Student: The target's only tryptophan lies among the helices that form the binding site. What protein is this, and what do we start from?

Tutor: It is the flagellar secretion chaperone FliS from Thermodesulfobacteriales, paired with a 73-residue minibinder of two helices. Every structure and effect on binding here comes from a prediction model, with none measured in a laboratory.

Student: Here is the target sequence: MINRERYLENLVSTANTLRLVILLYDKAVASLKLAAEIMEKPEPSPEEINRKYEALGRAGEILAVLEGTLDLDRGGEIARNLREIYEALSAELLRVTAQDDPETVRRMVKVLSDLREAWAEAEVNLKKEGKLAPEGRSGGRSAGLTATL

And here is the starting binder: SDDDDDEEIEELAEQMSDLLSSMNEIEEEAEEEEGDDGDDEERRRMRRRLARIFRRLGERFARIKRRLFDDDD

Backbone model:
């Protein structure tokens, strides 16, 4: 089924997956922000120290999962660039886990936030394409046919 | 209490692999259709619009990578 309908079904799957990818980034960003906040405390409690390492661990797990999902044979230049970024972030994460460096953690947050915003821009543009194309060209179609674009 | 987050992460990771593959396929198909083998013109226009969205995304990732590796001057 290599026709317009199959192509459009892939577009709907793409938009749903973009939302899920953004959630992964949000989880990693939140974890890193928590770790940086704790690193800046002059005398964190033993509970806070444990939460710092748990948060760094979660960020590391998410980065490893993100890197492991990249299919360099099929993902093209996007996959290669993301792999290099994730590898660099993972290396920085190991360093800040060994020795607190909240400035470096905040730079990592900036990188992940910029990646997240790039994904969010793509999601917005895909939604505009689906909404504008059906409404402007064929009259009021249902949401199901709108998603076929 | 257990690792529900691990299952959620693995599911999202599989979906991300499918997403990246779909983006690359759409960009490749749009480039091939620019050879004008004449067929569904509306389908070709739609693919080109989608390809531009994904090309913009890739350009943003490439810029982020360059800032990360260019010594951050």
């Amino acid at each position: 089924m290599i026709n317009r309908e199959r192509y459009l079904e892939n577009l709907v799957s793409t938009a749903n997956t973009l939302r899920l990818v953004i959630l992964l980034y949000d989880k990693a960003v939140a974890s890193l922000k928590l770790a940086a906040e704790i690193m800046e405390k002059p005398e964190p409690s033993p509970e806070e120290i444990n939460r710092k390492y748990e948060a760094l661990g979660r960020a590391g797990e998410i980065l490893a999962v993100l890197e492991g999902t990249l299919d360099l044979d099929r993902g093209g230049e996007i996959a290669r660039n993301l792999r290099e970024i994730y590898e660099a972030l993972s290396a920085e994460l190991l360093r800040v886990t060994a020795q607190d460096d909240p400035e470096t953690v905040r730079r990592m947050v900036k990188v992940l936030s910029d990646l997240r915003e790039a994904w969010a821009e793509a999601e917005v543009n895909l939604k505009k394409e689906g909404k504008l194309a059906p409404e402007g060209r064929s009259g009021g179609r249902s949401a199901g046919l709108t998603a076929t674009l | 209490s257990d690792d529900d987050d691990d299952e959620e992460i693995e599911e999202l990771a599989e979906q991300m692999s499918d997403l990246l593959s779909s983006m690359n396929e759409i960009e490749e198909e749009a480039e091939e259709e620019e050879g004008d083998d004449g067929d569904d013109e509306e389908r070709r226009r739609m693919r080109r619009r989608l390809a531009r969205i994904f090309r913009r995304l890739g350009e943003r990732f490439a810029r982020i990578k360059r800032r990360l590796f260019d010594d951050d001057d």

How do we compare designs?

Tutor: Each step makes substitutions in the reference, the best binder so far. Initially, the binder's first helix lies against target Leu20, Val65 and Thr69, its second runs along target Ile85, Leu115 and Ala118, and both reach that tryptophan, Trp119.

Student: Is p.Ser21Arg + p.Ile26His + p.Lys65Gln predicted to bind better, worse or the same?

Tutor: Worse. Arg21 trades a hydrogen bond to target Arg74 for a like charge beside it, and His26 loses contact with target Tyr7. Gln65 hydrogen-bonds to target Glu84 but gives up the lysine's salt bridge there and its hold on target Asn81. Any of these could contribute, and the starting design remains the reference.

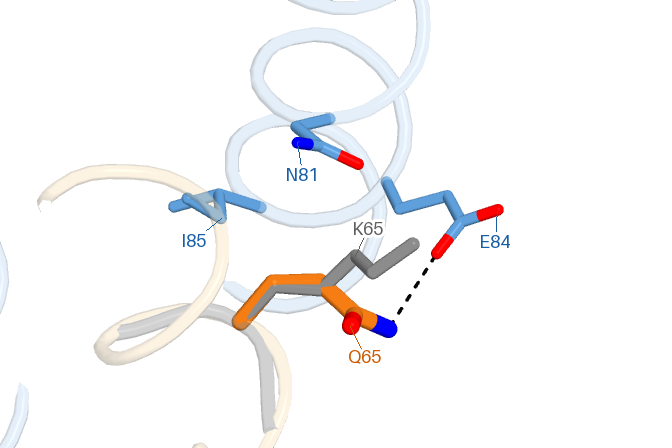
The p.Lys65Gln substitution, old side chain in gray and new in orange, with target Asn81, Glu84 and Ile85 in blue. Dashes in these pictures mark polar contacts in a single prediction; the discussion ignores those that don't recur across predictions.

Student: Does p.Leu20Val hurt or help in the model?

Tutor: It helps. The binder's leucine only grazes its neighbors, whereas valine settles against target Ile78, Ala79 and Trp119. The shorter side chain probably lets the helix seat better, and farther along it, binder Asp5 and Asp6 gain salt bridges to target Arg58. This becomes the reference.

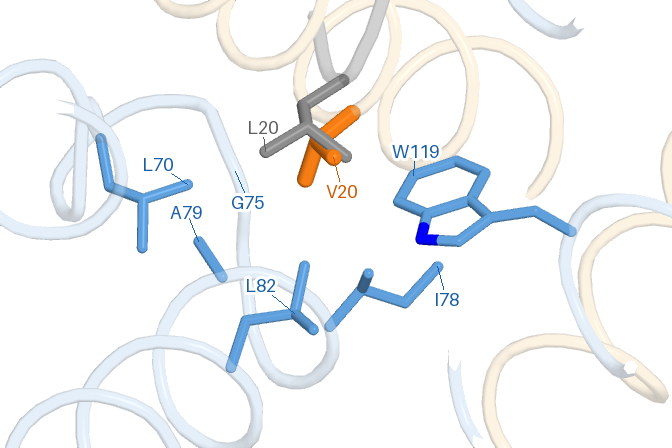
The p.Leu20Val substitution among target Leu70, Ile78, Ala79 and Trp119.

Student: Does p.Arg56His + p.Phe61Tyr + p.Lys65Leu make the binder less effective?

Tutor: Yes, far less effective by prediction, so it is dropped. His56 has a hydrogen bond to target Glu121 in place of a salt bridge, and Leu65 cannot pair with target Glu84. Tyr61 keeps the phenylalanine's contacts and hydrogen-bonds to target Trp119, but brings a hydroxyl into a greasy pocket. Burying that group may be costly, though its effect cannot be separated from the lost charge pairs.

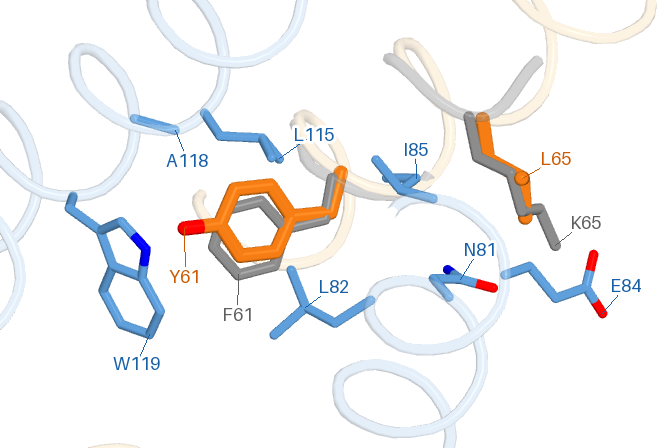
The p.Phe61Tyr and p.Lys65Leu substitutions beside target Asn81, Leu82, Glu84, Leu115 and Trp119.

Student: Tell me if p.Asn24Ser + p.Glu29Trp + p.Glu42Asp compromises binding.

Tutor: Yes, predicted binding suffers, and the reference stays. Ser24 still hydrogen-bonds to the target backbone at Arg74, adding Gly75, and Trp29 newly reaches target Tyr7. Asp42, however, loses the salt bridge to target Arg4, perhaps because it is shorter. The bridge from binder Asp6 to target Arg58 also goes. New contacts need not mean a better design.

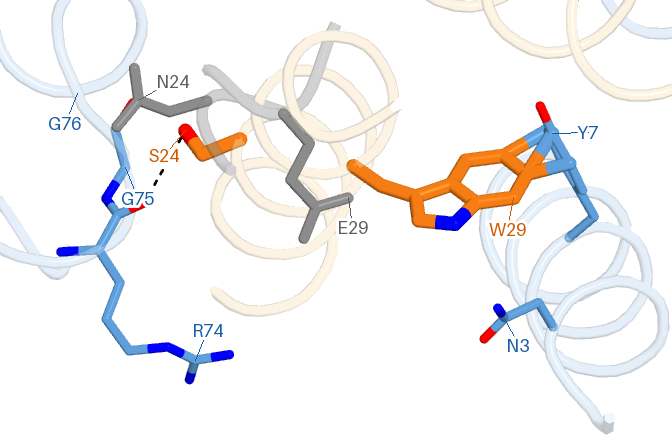
The p.Asn24Ser and p.Glu29Trp substitutions with target Tyr7, Arg74 and Gly75.

Student: Where does p.Arg43His fall: better, worse or the same?

Tutor: About the same in the model, so it is not kept. The arginine, in the binder's second helix, just brushes target Asn3. Histidine is similarly loose against target Asn3, Arg4 and Tyr7, so little seems at stake.

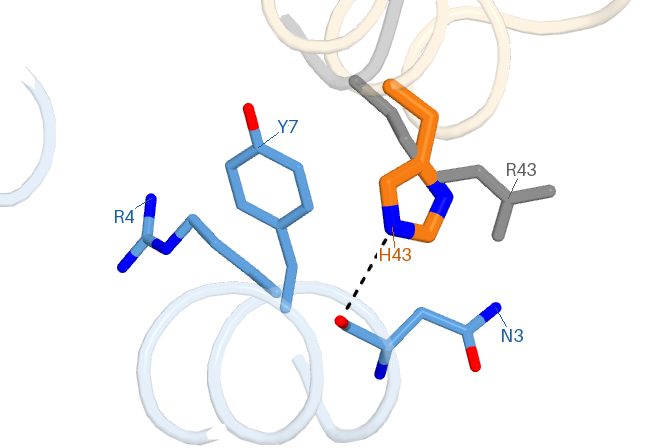
The p.Arg43His substitution near target Asn3, Arg4 and Tyr7.

Student: Would p.Ser21Leu + p.Asn24Glu + p.Ile26Thr help or hurt?

Tutor: Neither, by prediction, and the reference holds. Leu21 adds target Asp71 to the existing contact with Arg74. Glu24 rests on target Gly75 and Gly76 but loses the asparagine's backbone hydrogen bond. Position 26 has no lasting contact before or after. Gains and losses along this target loop may cancel.

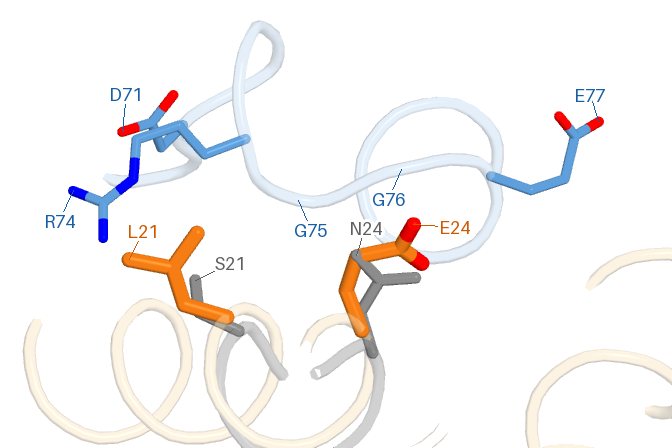
The p.Ser21Leu and p.Asn24Glu substitutions beside target Asp71, Arg74, Gly75 and Gly76.

Student: Is the binder less effective with p.Ala13Pro?

Tutor: Yes, it is expected to bind less well and is set aside. Ala13 nestles against target Val65, Leu66 and Thr69, with a backbone hydrogen bond to Thr69. Proline keeps only the packing on Thr69, and the binder's salt bridges to target Arg58 disappear. Proline lacks an amide hydrogen and disrupts helices, so it probably unseats this stretch.

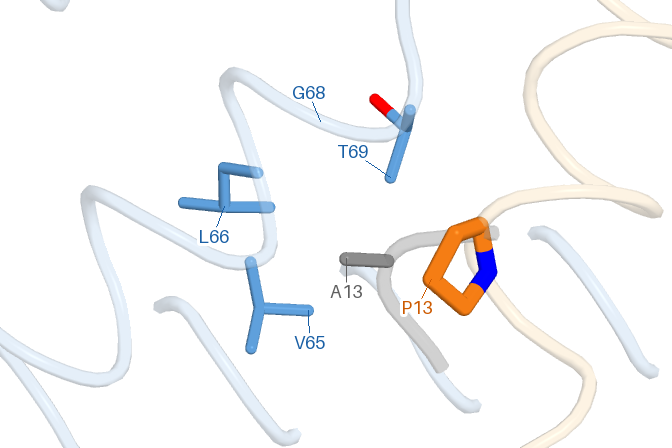
The p.Ala13Pro substitution against target Val65, Leu66 and Thr69.

Student: Is binding compromised by p.Leu12Trp + p.Met23Leu + p.Met46Glu?

Tutor: In the prediction it is, so none is adopted. Trp12 extends the leucine's contacts with target Leu20 and Leu24 to Leu23 and Lys27, but its bulk may crowd the helices. The binder's new Leu23 largely loses the methionine's packing on target Trp119. Glu46 stays on target Tyr7 and turns a contact with target Arg4 into a salt bridge. Crowding and lost packing are both plausible causes.

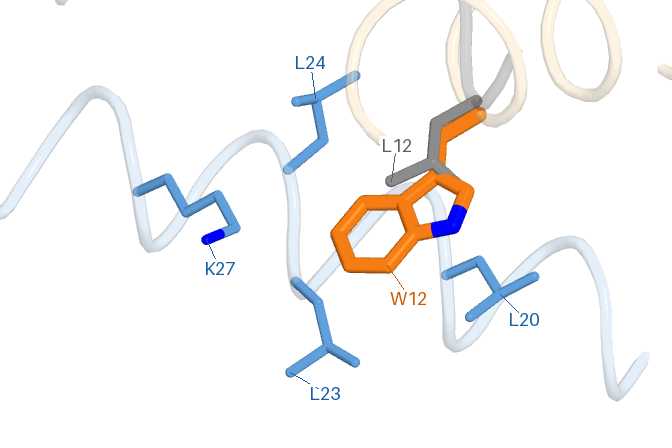
The p.Leu12Trp substitution with target Leu20, Leu23, Leu24 and Lys27.

Student: Is p.Asp6Phe + p.Glu14Pro + p.Ile64Phe better, worse or level with the reference?

Tutor: Worse, as modelled, and it is discarded. Phe6 lies on target Arg58 and Glu61, removing a like charge near Glu61 but also the salt bridge to Arg58. Pro14 loses target Thr69 and puts a proline within the first helix. Phe64 keeps target Asp114 and Leu115 but loses Ile85, perhaps fitting poorly. No single culprit emerges.

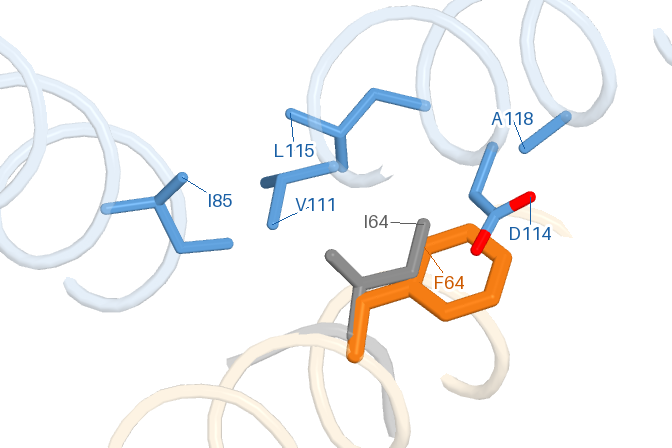
The p.Ile64Phe substitution near target Ile85, Asp114 and Leu115.

Student: Say whether p.Ser21Glu hurts or helps.

Tutor: Neither, in the prediction, so serine stays. Glutamate turns simple packing on target Arg74 into a salt bridge, but also approaches the negative target Asp71. Attraction and repulsion may offset each other.

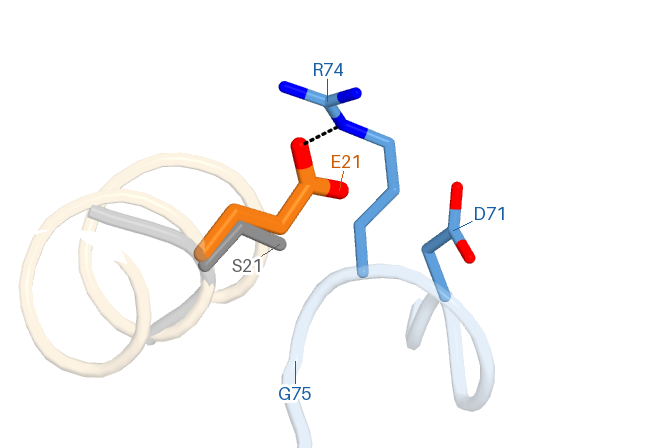
The p.Ser21Glu substitution beside target Asp71 and Arg74.

Student: Does p.Leu12Ala + p.Glu14Gln + p.Ile64Thr render the binder less effective?

Tutor: No, it is predicted to be more effective, and all three enter the new reference. Ala12 keeps target Leu20 while releasing Leu24, Gln14 loosens the contact with target Thr69, and Thr64 keeps target Ile85 and Leu115 while leaving Asp114. Binder Gln15 gains a hydrogen bond to target Thr17. Smaller residues at 12 and 64 may allow closer seating, consistent with the poorer designs carrying aromatics there, but neither change is isolated.

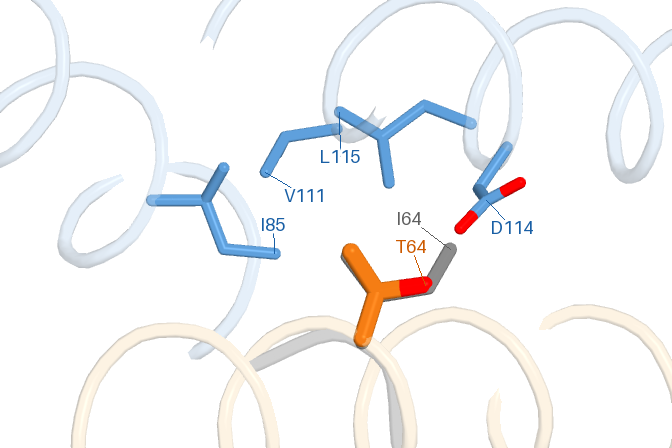
The p.Ile64Thr substitution with target Ile85, Asp114 and Leu115.

Student: Does p.Gln14Glu + p.Ser21Thr + p.Glu25Gln compromise binding?

Tutor: No, modelled binding is intact, and the reference is unchanged. Restored Glu14 skims target Thr69 as glutamine does, hinting that position 14 matters little to the previous gain. Thr21 lies on target Arg74 like serine. Gln25 loses the salt bridge to that arginine, while binder Glu42 gains one to target Arg4.

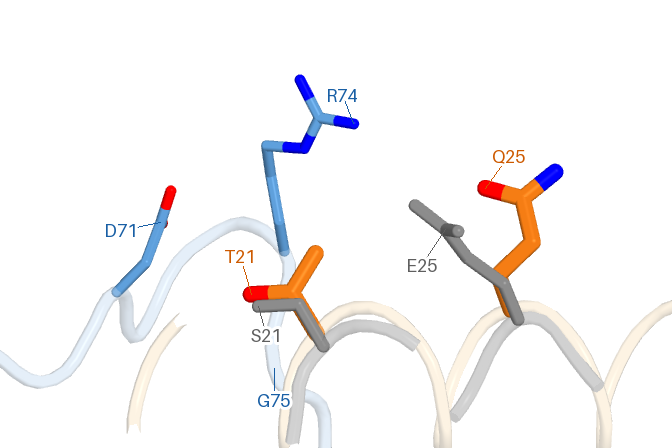
The p.Ser21Thr and p.Glu25Gln substitutions near target Asp71, Arg74 and Gly75.

Student: Is p.Arg43Glu better, worse or the same?

Tutor: The same, near enough, in the model, and arginine stays. It has no stable contact in this reference, while glutamate touches target Asn3. Indifference to a charge reversal suggests a peripheral position.

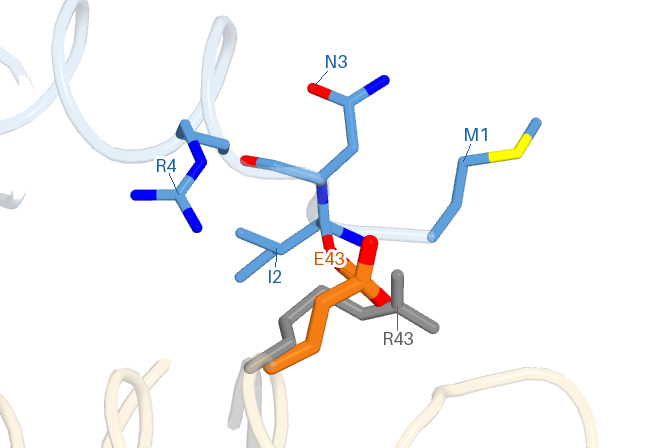
The p.Arg43Glu substitution near target Met1, Asn3 and Arg4.

Student: Does p.Met46Leu help or hurt?

Tutor: Neither, as computed, so it is not carried forward. Met46 now only brushes target Leu8 and Glu129, and leucine brushes Glu129 alone. Exchanging similar hydrophobic residues probably matters little with so little contact.

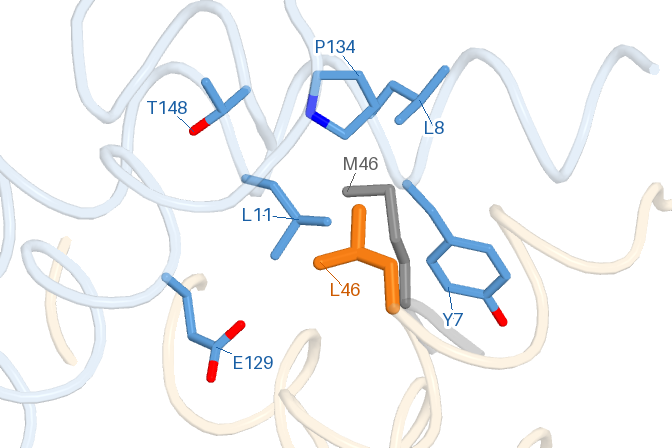
The p.Met46Leu substitution near target Tyr7, Leu8 and Glu129.

Student: Does p.Glu25Arg + p.Leu50Gln + p.Phe54Tyr leave the binder less effective?

Tutor: No, it is predicted to be about equally effective, and the reference stands. Arg25 replaces the salt bridge to target Arg74 with a like charge. Gln50 keeps target Leu11, adding Tyr7 and a hydrogen bond to Asn10, while Tyr54 rests on target Leu126 as phenylalanine does. Either the changes compensate or each matters little.

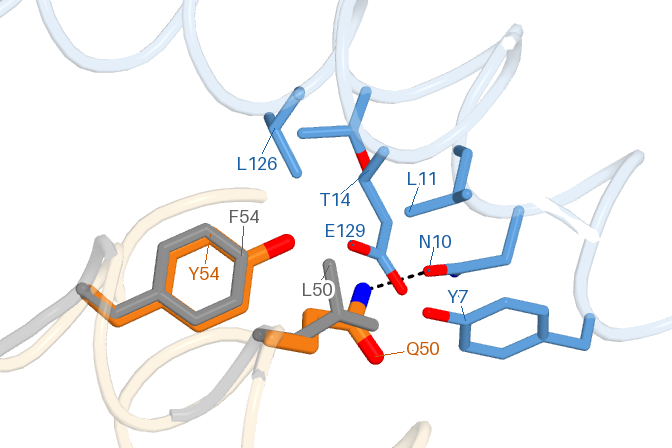
The p.Leu50Gln and p.Phe54Tyr substitutions with target Tyr7, Asn10, Leu11 and Leu126.

Student: Tell me whether p.Lys65Arg compromises binding.

Tutor: Predicted binding is intact but no better, so lysine stays. Arginine loses the hydrogen bond to target Asn81, yet preserves the packing on target Asn81, Glu84 and Ile85 and the salt bridge to Glu84. Both designs with a neutral residue here fare worse, suggesting that the charge matters, although they carry other substitutions too.

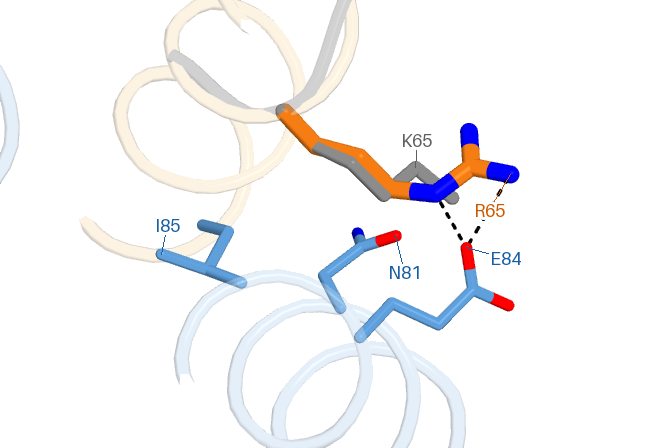
The p.Lys65Arg substitution against target Asn81, Glu84 and Ile85.

Student: How does p.Ser21Val compare: better, worse or the same?

Tutor: About the same by prediction, and it is not kept. Valine adds target Asp71 to serine's contact with Arg74, much as leucine does. This position seems to tolerate varied side chains, with only arginine appearing in a poorer design.

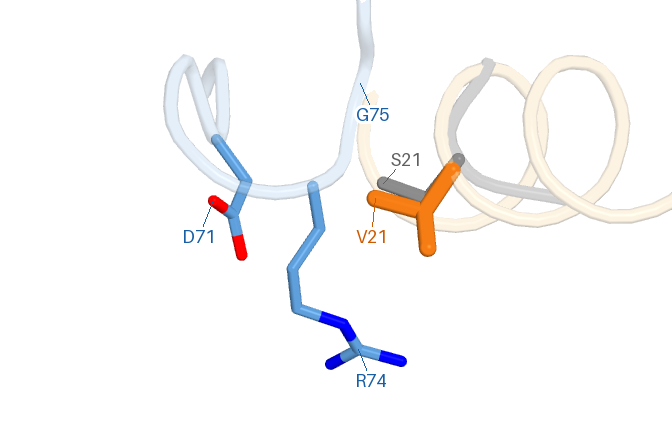
The p.Ser21Val substitution beside target Asp71, Arg74 and Gly75.

Student: And does p.Asp5Ala + p.Glu25Asp + p.Arg43Lys hurt or help?

Tutor: Neither, in the model, so the reference remains. Ala5 gives up the salt bridge to target Arg58, Asp25 preserves the one to target Arg74, and Lys43 grazes target Asn3 and Tyr7 where arginine has no lasting contact. The bridge from position 5 appears dispensable.

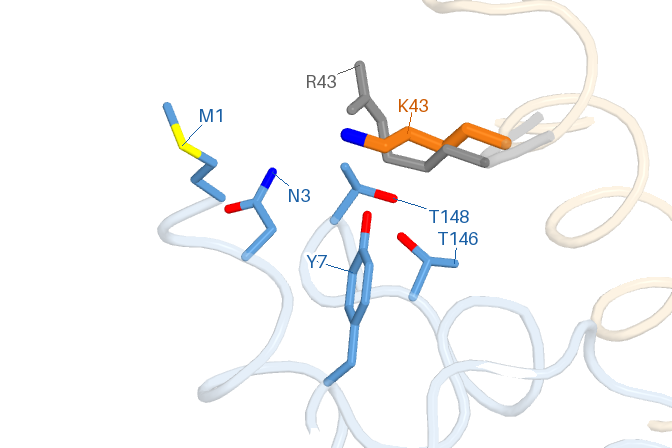
The p.Arg43Lys substitution near target Met1, Asn3 and Tyr7.

Student: Which design is best overall?

Tutor: The one carrying p.Leu12Ala + p.Glu14Gln + p.Leu20Val + p.Ile64Thr. It is predicted to bind far better than the start, with a confidently modelled interface. Its sequence is: SDDDDDEEIEEAAQQMSDLVSSMNEIEEEAEEEEGDDGDDEERRRMRRRLARIFRRLGERFARTKRRLFDDDD

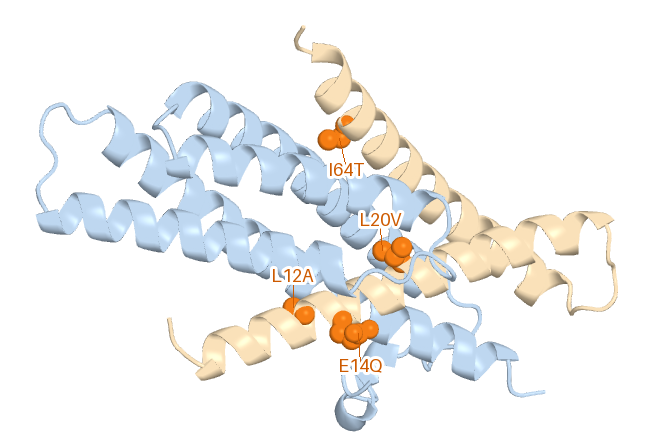
The final complex, with the target pale blue, the binder pale orange and side chains that differ from the start as orange spheres.

Student: So what does this target want from a binder?

Tutor: The predictions favor a close-fitting hydrophobic center. Binder Met16, Leu57 and Phe61 surround target Trp119, with Ile9, Leu19, Ile53 and Leu68 extending the packing, although most of these are never varied. The clearest single gain is a compact valine at binder position 20, against target Ile78 and Ala79. Alanine suits position 13, and the smaller Ala12 and Thr64 are favored as part of a group.

Around that center, the favored designs keep positive residues on the second helix: Arg56 facing target Glu121, and lysine or arginine at 65 facing target Glu84. Binder positions 21, 25 and 43 are permissive, and extra contacts there bring no clear predicted gain.

The predictions argue against proline in the first helix, most directly at 13. With less certainty, because the substitutions come in groups, they also disfavor bulky aromatics at 12 and 64, tyrosine at 61, and removing the positive charge at 56 or 65.